The binder covers a surface of two helices and a neighbouring loop, where acidic side chains lie among aromatic and aliphatic ones. The target is a HEPN domain-containing protein from Gammaproteobacteria, and the design is an 89-residue helical minibinder. Every structure and outcome here comes from computation, and none from measurement.

Target sequence: MSLEFYDELLKSERFCGSLGRLILMSGKLESALKSIVLTSSLKVRYNLRRAMLGQLVGSCKEHELVTDELSEILEFILDRRNYLTHNLYPLFNDEIEYTLLPKDNLHSDDAEYYFPKCVEELIAHIEYAIDYINKRN

Starting binder: MKKLEEFVKSNPRLGGFLKWVIDIALEFISEDEAEELADDLIDIIENSELEDAKDDFEKVAEKYKDNKKVRDKIRAFYSYYMWVKRKAR

Predicted complex (target, then binder):
């Protein structure tokens, strides 16, 4: 792994902007799920105010606070978010799974080009989940 | 869209998301075009072999290369579809 890889990405407003949008969209989803837990009267075993997406998705599924359909897309969102954000260097040296985008021989130049596109796909999944939650009120 | 309505009932894992994609697409394309899009995507899900699905989805997405919002939703649907297919069964 090269520190130059991260230095080049840090210079990219497009790449950094996509991460910022993902963080904000994840936060919107977390807020929607916290509202579900709050209105359910469920006492969770963790600090709800500081809860992370994984804890919220797990609680909603375990206690059947959401439909099976919503639970499944939430699990996908959590898995995909972790996949796209936690192992950047290995991710960009391998094929990006579950994407319609072109692949092959990724490196830092390809990461700056393709990562924002993958993030926009994930944002669409998050938008669907939030819309689903809002319609169920 | 009779085929889409039937699909939503028969495939709850994928149907809600597909319907959401089509509802958004209707903001940008005609009702006839949206029905064709839904029919095309459902045909891939029901009839294409998994190893062919990427190429089949790309053909559909390329019809909308000039409409980024519709194309991006088709790509988002593909990624969820693949996750569902590879995780389940």
């Amino acid at each position: 792994m090269s520190l130059e890889f991260y230095d080049e990405l840090l210079k990219s407003e497009r790449f950094c902007g996509s991460l910022g949008r993902l963080i904000l969209m994840s936060g919107k989803l977390e807020s929607a799920l916290k509202s579900i837990v709050l209105t359910s009267s469920l006492k969770v075993r963790y600090n709800l105010r500081r809860a992370m997406l994984g804890q919220l998705v797990g609680s909603c599924k375990e206690h059947e606070l959401v439909t099976d359909e919503l639970s499944e897309i939430l699990e996908f969102i959590l898995d995909r978010r972790n996949y796209l954000t936690h192992n950047l260097y290995p991710l960009f040296n391998d094929e990006i799974e579950y994407t319609l985008l072109p692949k092959d021989n990724l490196h830092s130049d390809d990461a700056e080009y393709y990562f924002p596109k993958c993030v926009e796909e994930l944002i669409a999944h998050i938008e669907y989940a939030i819309d689903y939650i809002n319609k169920r009120n | 869209m009779k085929k889409l309505e039937e699909f939503v009932k028969s495939n709850p894992r994928l149907g809600g998301f597909l319907k959401w994609v089509i509802d958004i697409a209707l903001e940008f394309i005609s009702e006839d075009e949206a029905e064709e899009l839904a029919d095309d995507l459902i045909d891939i899900i029901e009839n294409s072999e998994l190893e062919d699905a990427k190429d089949d989805f790309e053909k559909v997405a390329e019809k909308y290369k000039d409409n980024k919002k519709v194309r991006d939703k088709i790509r988002a649907f593909y990624s969820y579809y693949m996750w569902v297919k590879r995780k389940a069964r």

Each step mutates the baseline, the best design so far, and carries forward only if it improves on it. Residues belong to the binder unless marked as the target's.

What do Trp20Phe and Tyr78Leu do?

They make a poorer predicted binder. On helix 2, Phe20 keeps target Glu127 and Tyr128 but trades target Ala124 for Asp131. On helix 5, Tyr78 lies against target loop residues Tyr98, Thr99 and Leu100, whereas leucine finds no lasting contact. The reduced hold on the loop may explain the loss.

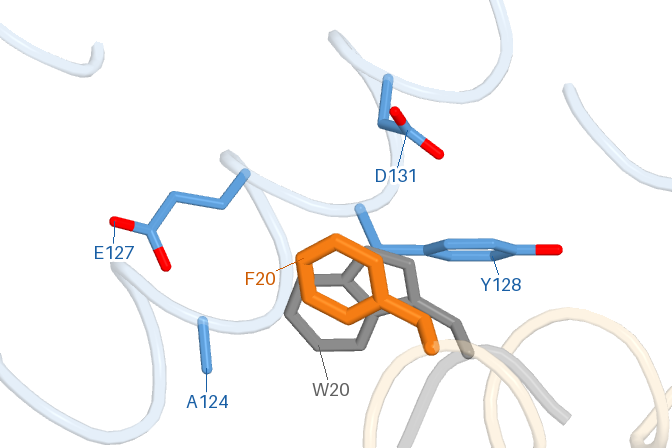
Trp20Phe beside target Ala124, Glu127, Tyr128 and Asp131, with the old side chain gray, the new orange and the target's residues blue. These views use one predicted model apiece and draw its polar contacts as dashes; the description keeps to bonds found in a majority of the models.

How do Arg13Asn, Lys54Arg and Tyr80His fare?

Predicted affinity is far lower. In the baseline, Arg13 forms a salt bridge with target Glu72, Lys54 on helix 4 touches target Leu100, and Tyr80 covers target Ile73 and Phe76. Histidine may suit that nonpolar patch poorly, but the variant cannot be placed reliably.

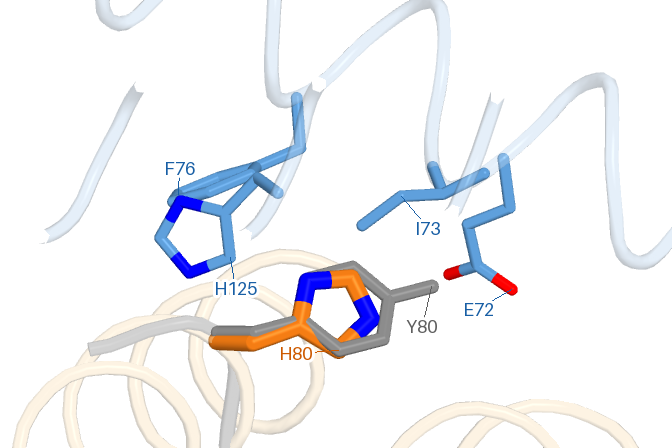
Tyr80His, overlaid on the baseline pose, near target Ile73 and Phe76.

What follows from Lys54Ile, Ala76Arg and Tyr78His?

A large predicted loss follows, with no dependable binding position. Ala76 nestles against target Glu121 and His125, where arginine may be too bulky. The other mutations both alter residues touching target Leu100, so the cause stays open.

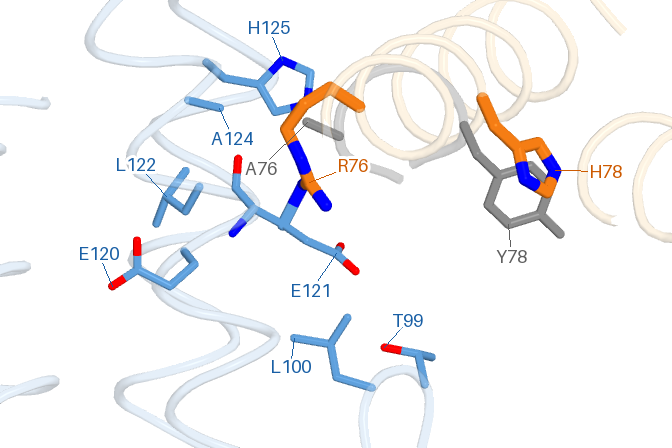
Ala76Arg and Tyr78His with target Leu100, Glu121 and His125.

What about Gly16Glu, Trp83Tyr and Lys87Tyr?

The modelled interface deteriorates sharply, leaving the new contacts uncertain. Gly16's backbone hydrogen-bonds to target Glu69, which might repel a glutamate. The step also removes the lysine paired with target Glu75 and shrinks the ring spanning target Glu72, Glu75, Phe76 and Tyr98.

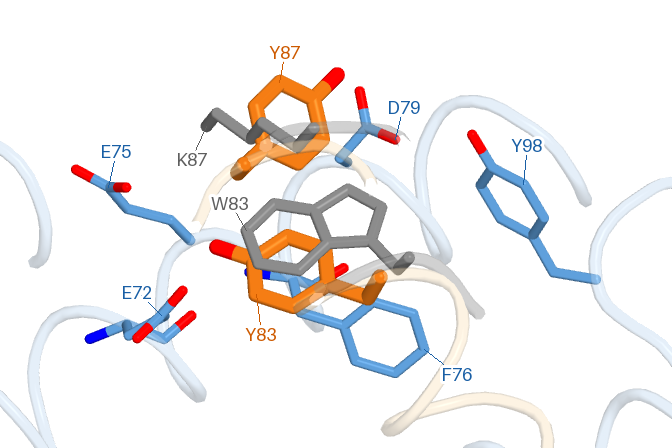
Trp83Tyr and Lys87Tyr, overlaid on the baseline pose, near target Glu75, Phe76 and Tyr98.

Where do Arg13His and Ala76Thr lead?

They are predicted to weaken binding. His13 replaces the salt bridge to target Glu72 with a hydrogen bond, and Thr76 retains the backbone bond to target His125. Tyr80 gains a hydrogen bond to target Glu72, but Lys54, Lys73 and Arg75 each lose a contact, suggesting a looser fit.

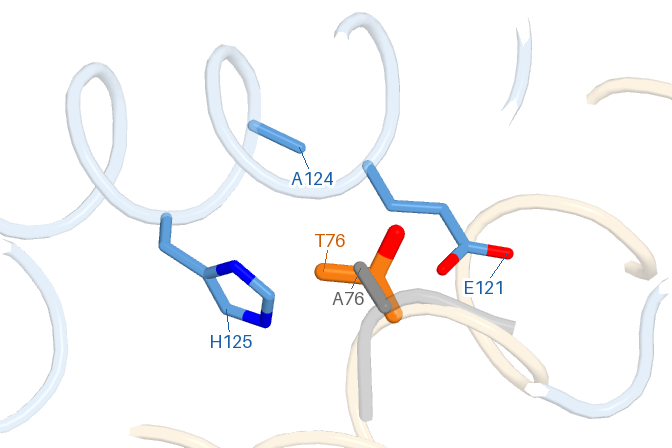
Ala76Thr with target Glu121, Ala124 and His125.

What happens with Ser79Trp and Tyr80Trp?

The design is a much poorer predicted binder. Ser79 originally touches target Tyr98 and hydrogen-bonds to target His125. The binder now sits differently, with Trp79 on target Glu69 and Trp80 on target Ala124, His125 and Tyr128. Two tryptophans probably overfill the original space.

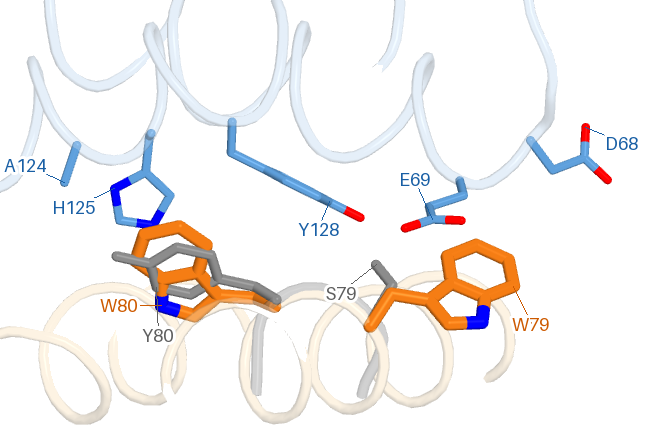
Ser79Trp and Tyr80Trp in superimposed designs, near target Glu69, His125 and Tyr128.

How does the design respond to Pro12Arg and Arg13Phe?

Predicted affinity is much lower. Pro12 grazes target Glu69 and Arg13 pairs with target Glu72, but in a changed orientation their replacements meet target Glu121 and Ala124. The original residues may help position helix 2.

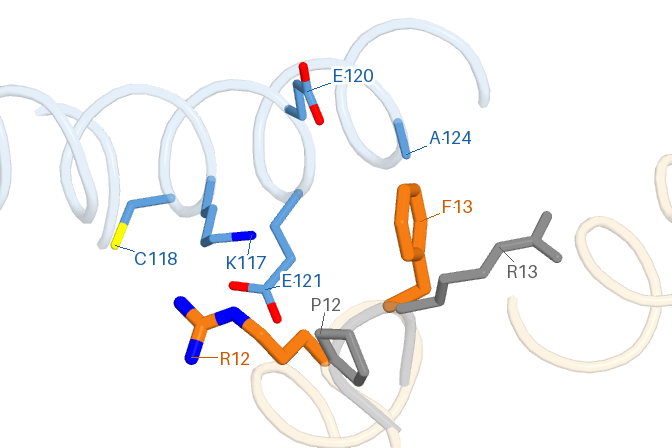
Pro12Arg and Arg13Phe in superimposed designs, near target Glu121 and Ala124.

What comes of Gly16Met, Arg75Lys and Lys87Arg?

They bring a large predicted loss. The swaps preserve charge where Arg75 meets target Leu100, Leu101 and Glu121 and where Lys87 meets target Glu75, while methionine adds bulk near target Glu69. Without a trustworthy complex, contacts cannot explain the result.

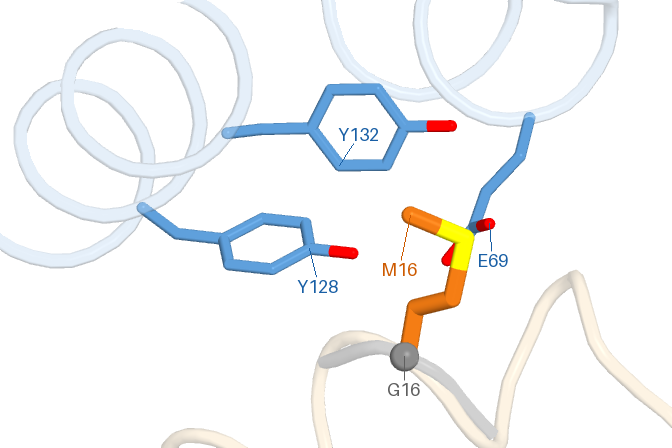
Gly16Met, overlaid on the baseline pose, near target Glu69, Tyr128 and Tyr132.

What is the effect of Gly16Leu and Lys69Glu?

The modelled interface improves, and both mutations enter the baseline. Leu16 rests against target Glu69 in place of glycine's backbone hydrogen bond, and Pro12 settles onto the same residue. Binder position 69 makes no stable contact before or after. Leucine's added packing and preference for helices are plausible causes, though neither mutation is tested alone.

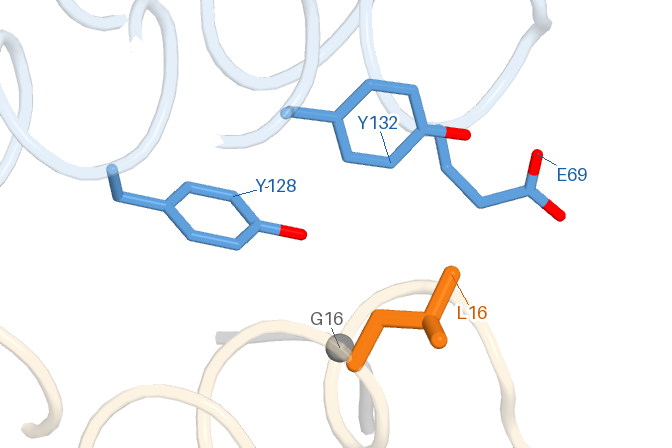
Gly16Leu with target Glu69, Tyr128 and Tyr132.

How do Arg13Tyr and Val84Asn compare with this baseline?

They are predicted to weaken binding greatly. Arg13's salt bridge and Val84's faint contact, both with target Glu72, disappear. The binder shifts, bringing Tyr13 to target Glu121, Ala124 and His125. As with phenylalanine, a large ring at 13 may favor another orientation.

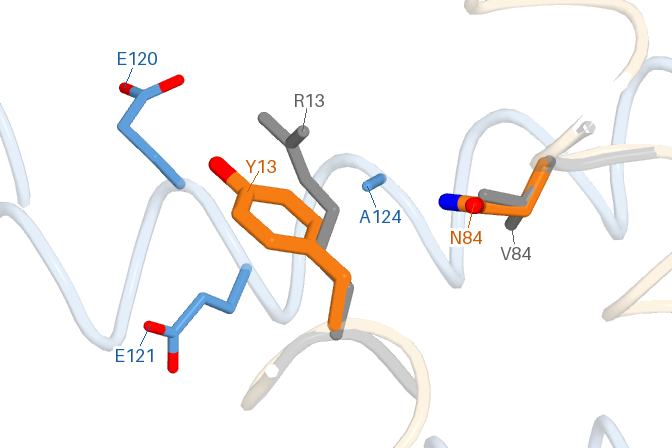
Arg13Tyr and Val84Asn in superimposed designs, near target Glu120, Glu121 and Ala124.

What do Phe17Leu and Tyr78Asp change?

The modelled interface deteriorates severely. Phe17 touches target His125 and Tyr128, while leucine keeps only the latter. Asp78 lets go of the target loop, and Phe57, Arg75 and Trp83 lose contacts there too, suggesting that Tyr78 supports its neighbours' packing.

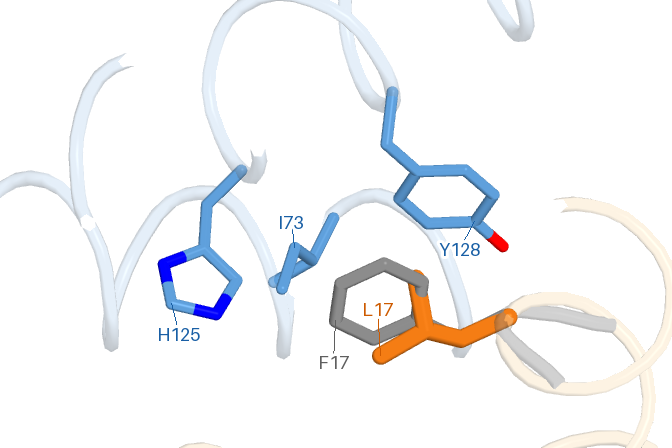
Phe17Leu with target Ile73, His125 and Tyr128.

What results from Arg13Thr, Lys54Arg and Lys73Leu?

The result is a far poorer predicted binder, with no reliable placement. It gives up the arginine paired with target Glu72, keeps a positive charge near target Lys103, and replaces the lysine touching target Ala124. These effects cannot be separated.

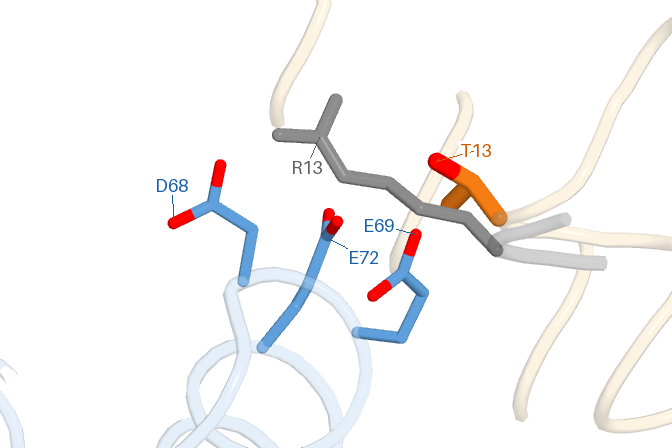
Arg13Thr, overlaid on the baseline pose, near target Asp68, Glu69 and Glu72.

How do Leu16Met, Trp83Phe and Val84Ala turn out?

Predicted affinity is far lower. Position 16 moves from target Glu69 to Tyr132. Phe83 keeps target Phe76 and Tyr98 but lacks tryptophan's reach to target Glu72 and Glu75, while Ala84, like valine, only brushes the surface. Lost packing along this acidic helix is a likely cause.

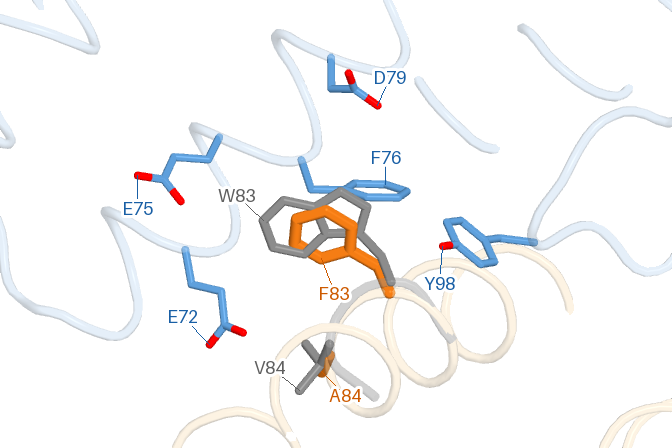
Trp83Phe and Val84Ala with target Glu72, Glu75, Phe76 and Tyr98.

What about Glu62Lys, Arg75Gln and Tyr80Phe?

Predicted binding is about the same, so the baseline stands. Gln75 removes a like charge near target Lys117 but loses target Leu101, possibly an even trade. Phe80 covers target Glu72, Ile73 and Phe76 just as tyrosine does, and position 62 has no steady partner either way.

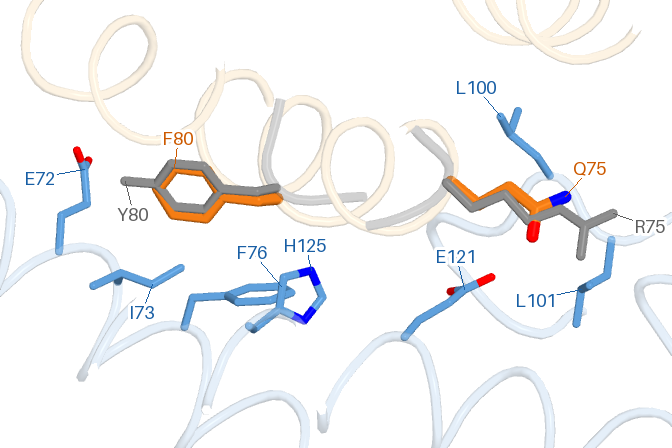
Arg75Gln and Tyr80Phe with target Ile73, Phe76, Leu100 and Glu121.

Where do Trp20Val and Lys54Pro take the design?

They cause a large predicted loss, and the binder's position becomes uncertain. Valine probably cannot match Trp20's spread across target Ala124, Glu127, Tyr128 and Asp131. Proline removes a charge near target Lys103 but may disrupt helix 4.

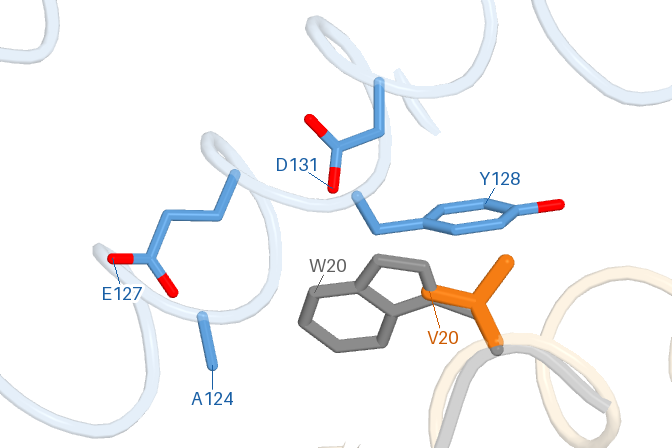
Trp20Val, overlaid on the baseline pose, near target Ala124, Glu127, Tyr128 and Asp131.

What happens with Arg13Thr, Arg75Gln and Tyr80Phe?

They give a predicted gain, and all three are kept. Thr13 sits against target Glu72 without a salt bridge, Gln75 retains only target Leu100 while avoiding the like charge, and Phe80 preserves tyrosine's contacts. The earlier neutral step shares the latter two mutations, which points to threonine helping in this setting, although that step also includes Glu62Lys. The contacts alone do not explain the gain.

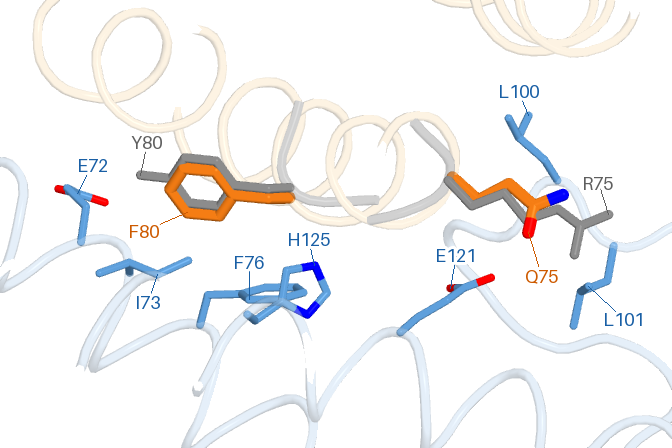
Arg75Gln and Tyr80Phe with target Glu72, Ile73, Phe76 and Leu100.

The best design overall, a better predicted binder than the start, carries Arg13Thr, Gly16Leu, Lys69Glu, Arg75Gln and Tyr80Phe, and its interface is modelled with confidence.

Final binder: MKKLEEFVKSNPTLGLFLKWVIDIALEFISEDEAEELADDLIDIIENSELEDAKDDFEKVAEKYKDNKEVRDKIQAFYSFYMWVKRKAR

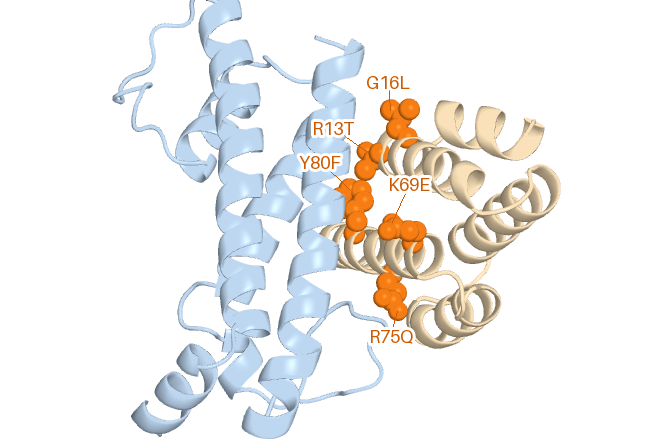
The final complex, with the target pale blue, the binder pale orange and side chains that differ from the start as orange spheres.

What does this target want from a binder?

Because mutations come in groups, each preference is an inference. The predictions favor broad aromatic coverage: Phe17 and Trp20 around target Tyr128, Tyr78 on the target loop, phenylalanine or tyrosine at 80 over target Ile73 and Phe76, and Trp83 between target Glu75 and Tyr98. They favor small Ala76 and Ser79 beside target His125, leucine at 16 against target Glu69, and Lys87 pairing with target Glu72 and Glu75. Threonine at 13 and glutamine at 75 suit the modelled interface alongside Phe80, so this acidic surface does not need a positive partner everywhere. The predictions disfavor combinations that shrink the aromatics at 17, 20, 78 or 83, crowd 76 or 79, or put a ring at 13, methionine or glutamate at 16, or proline at 54.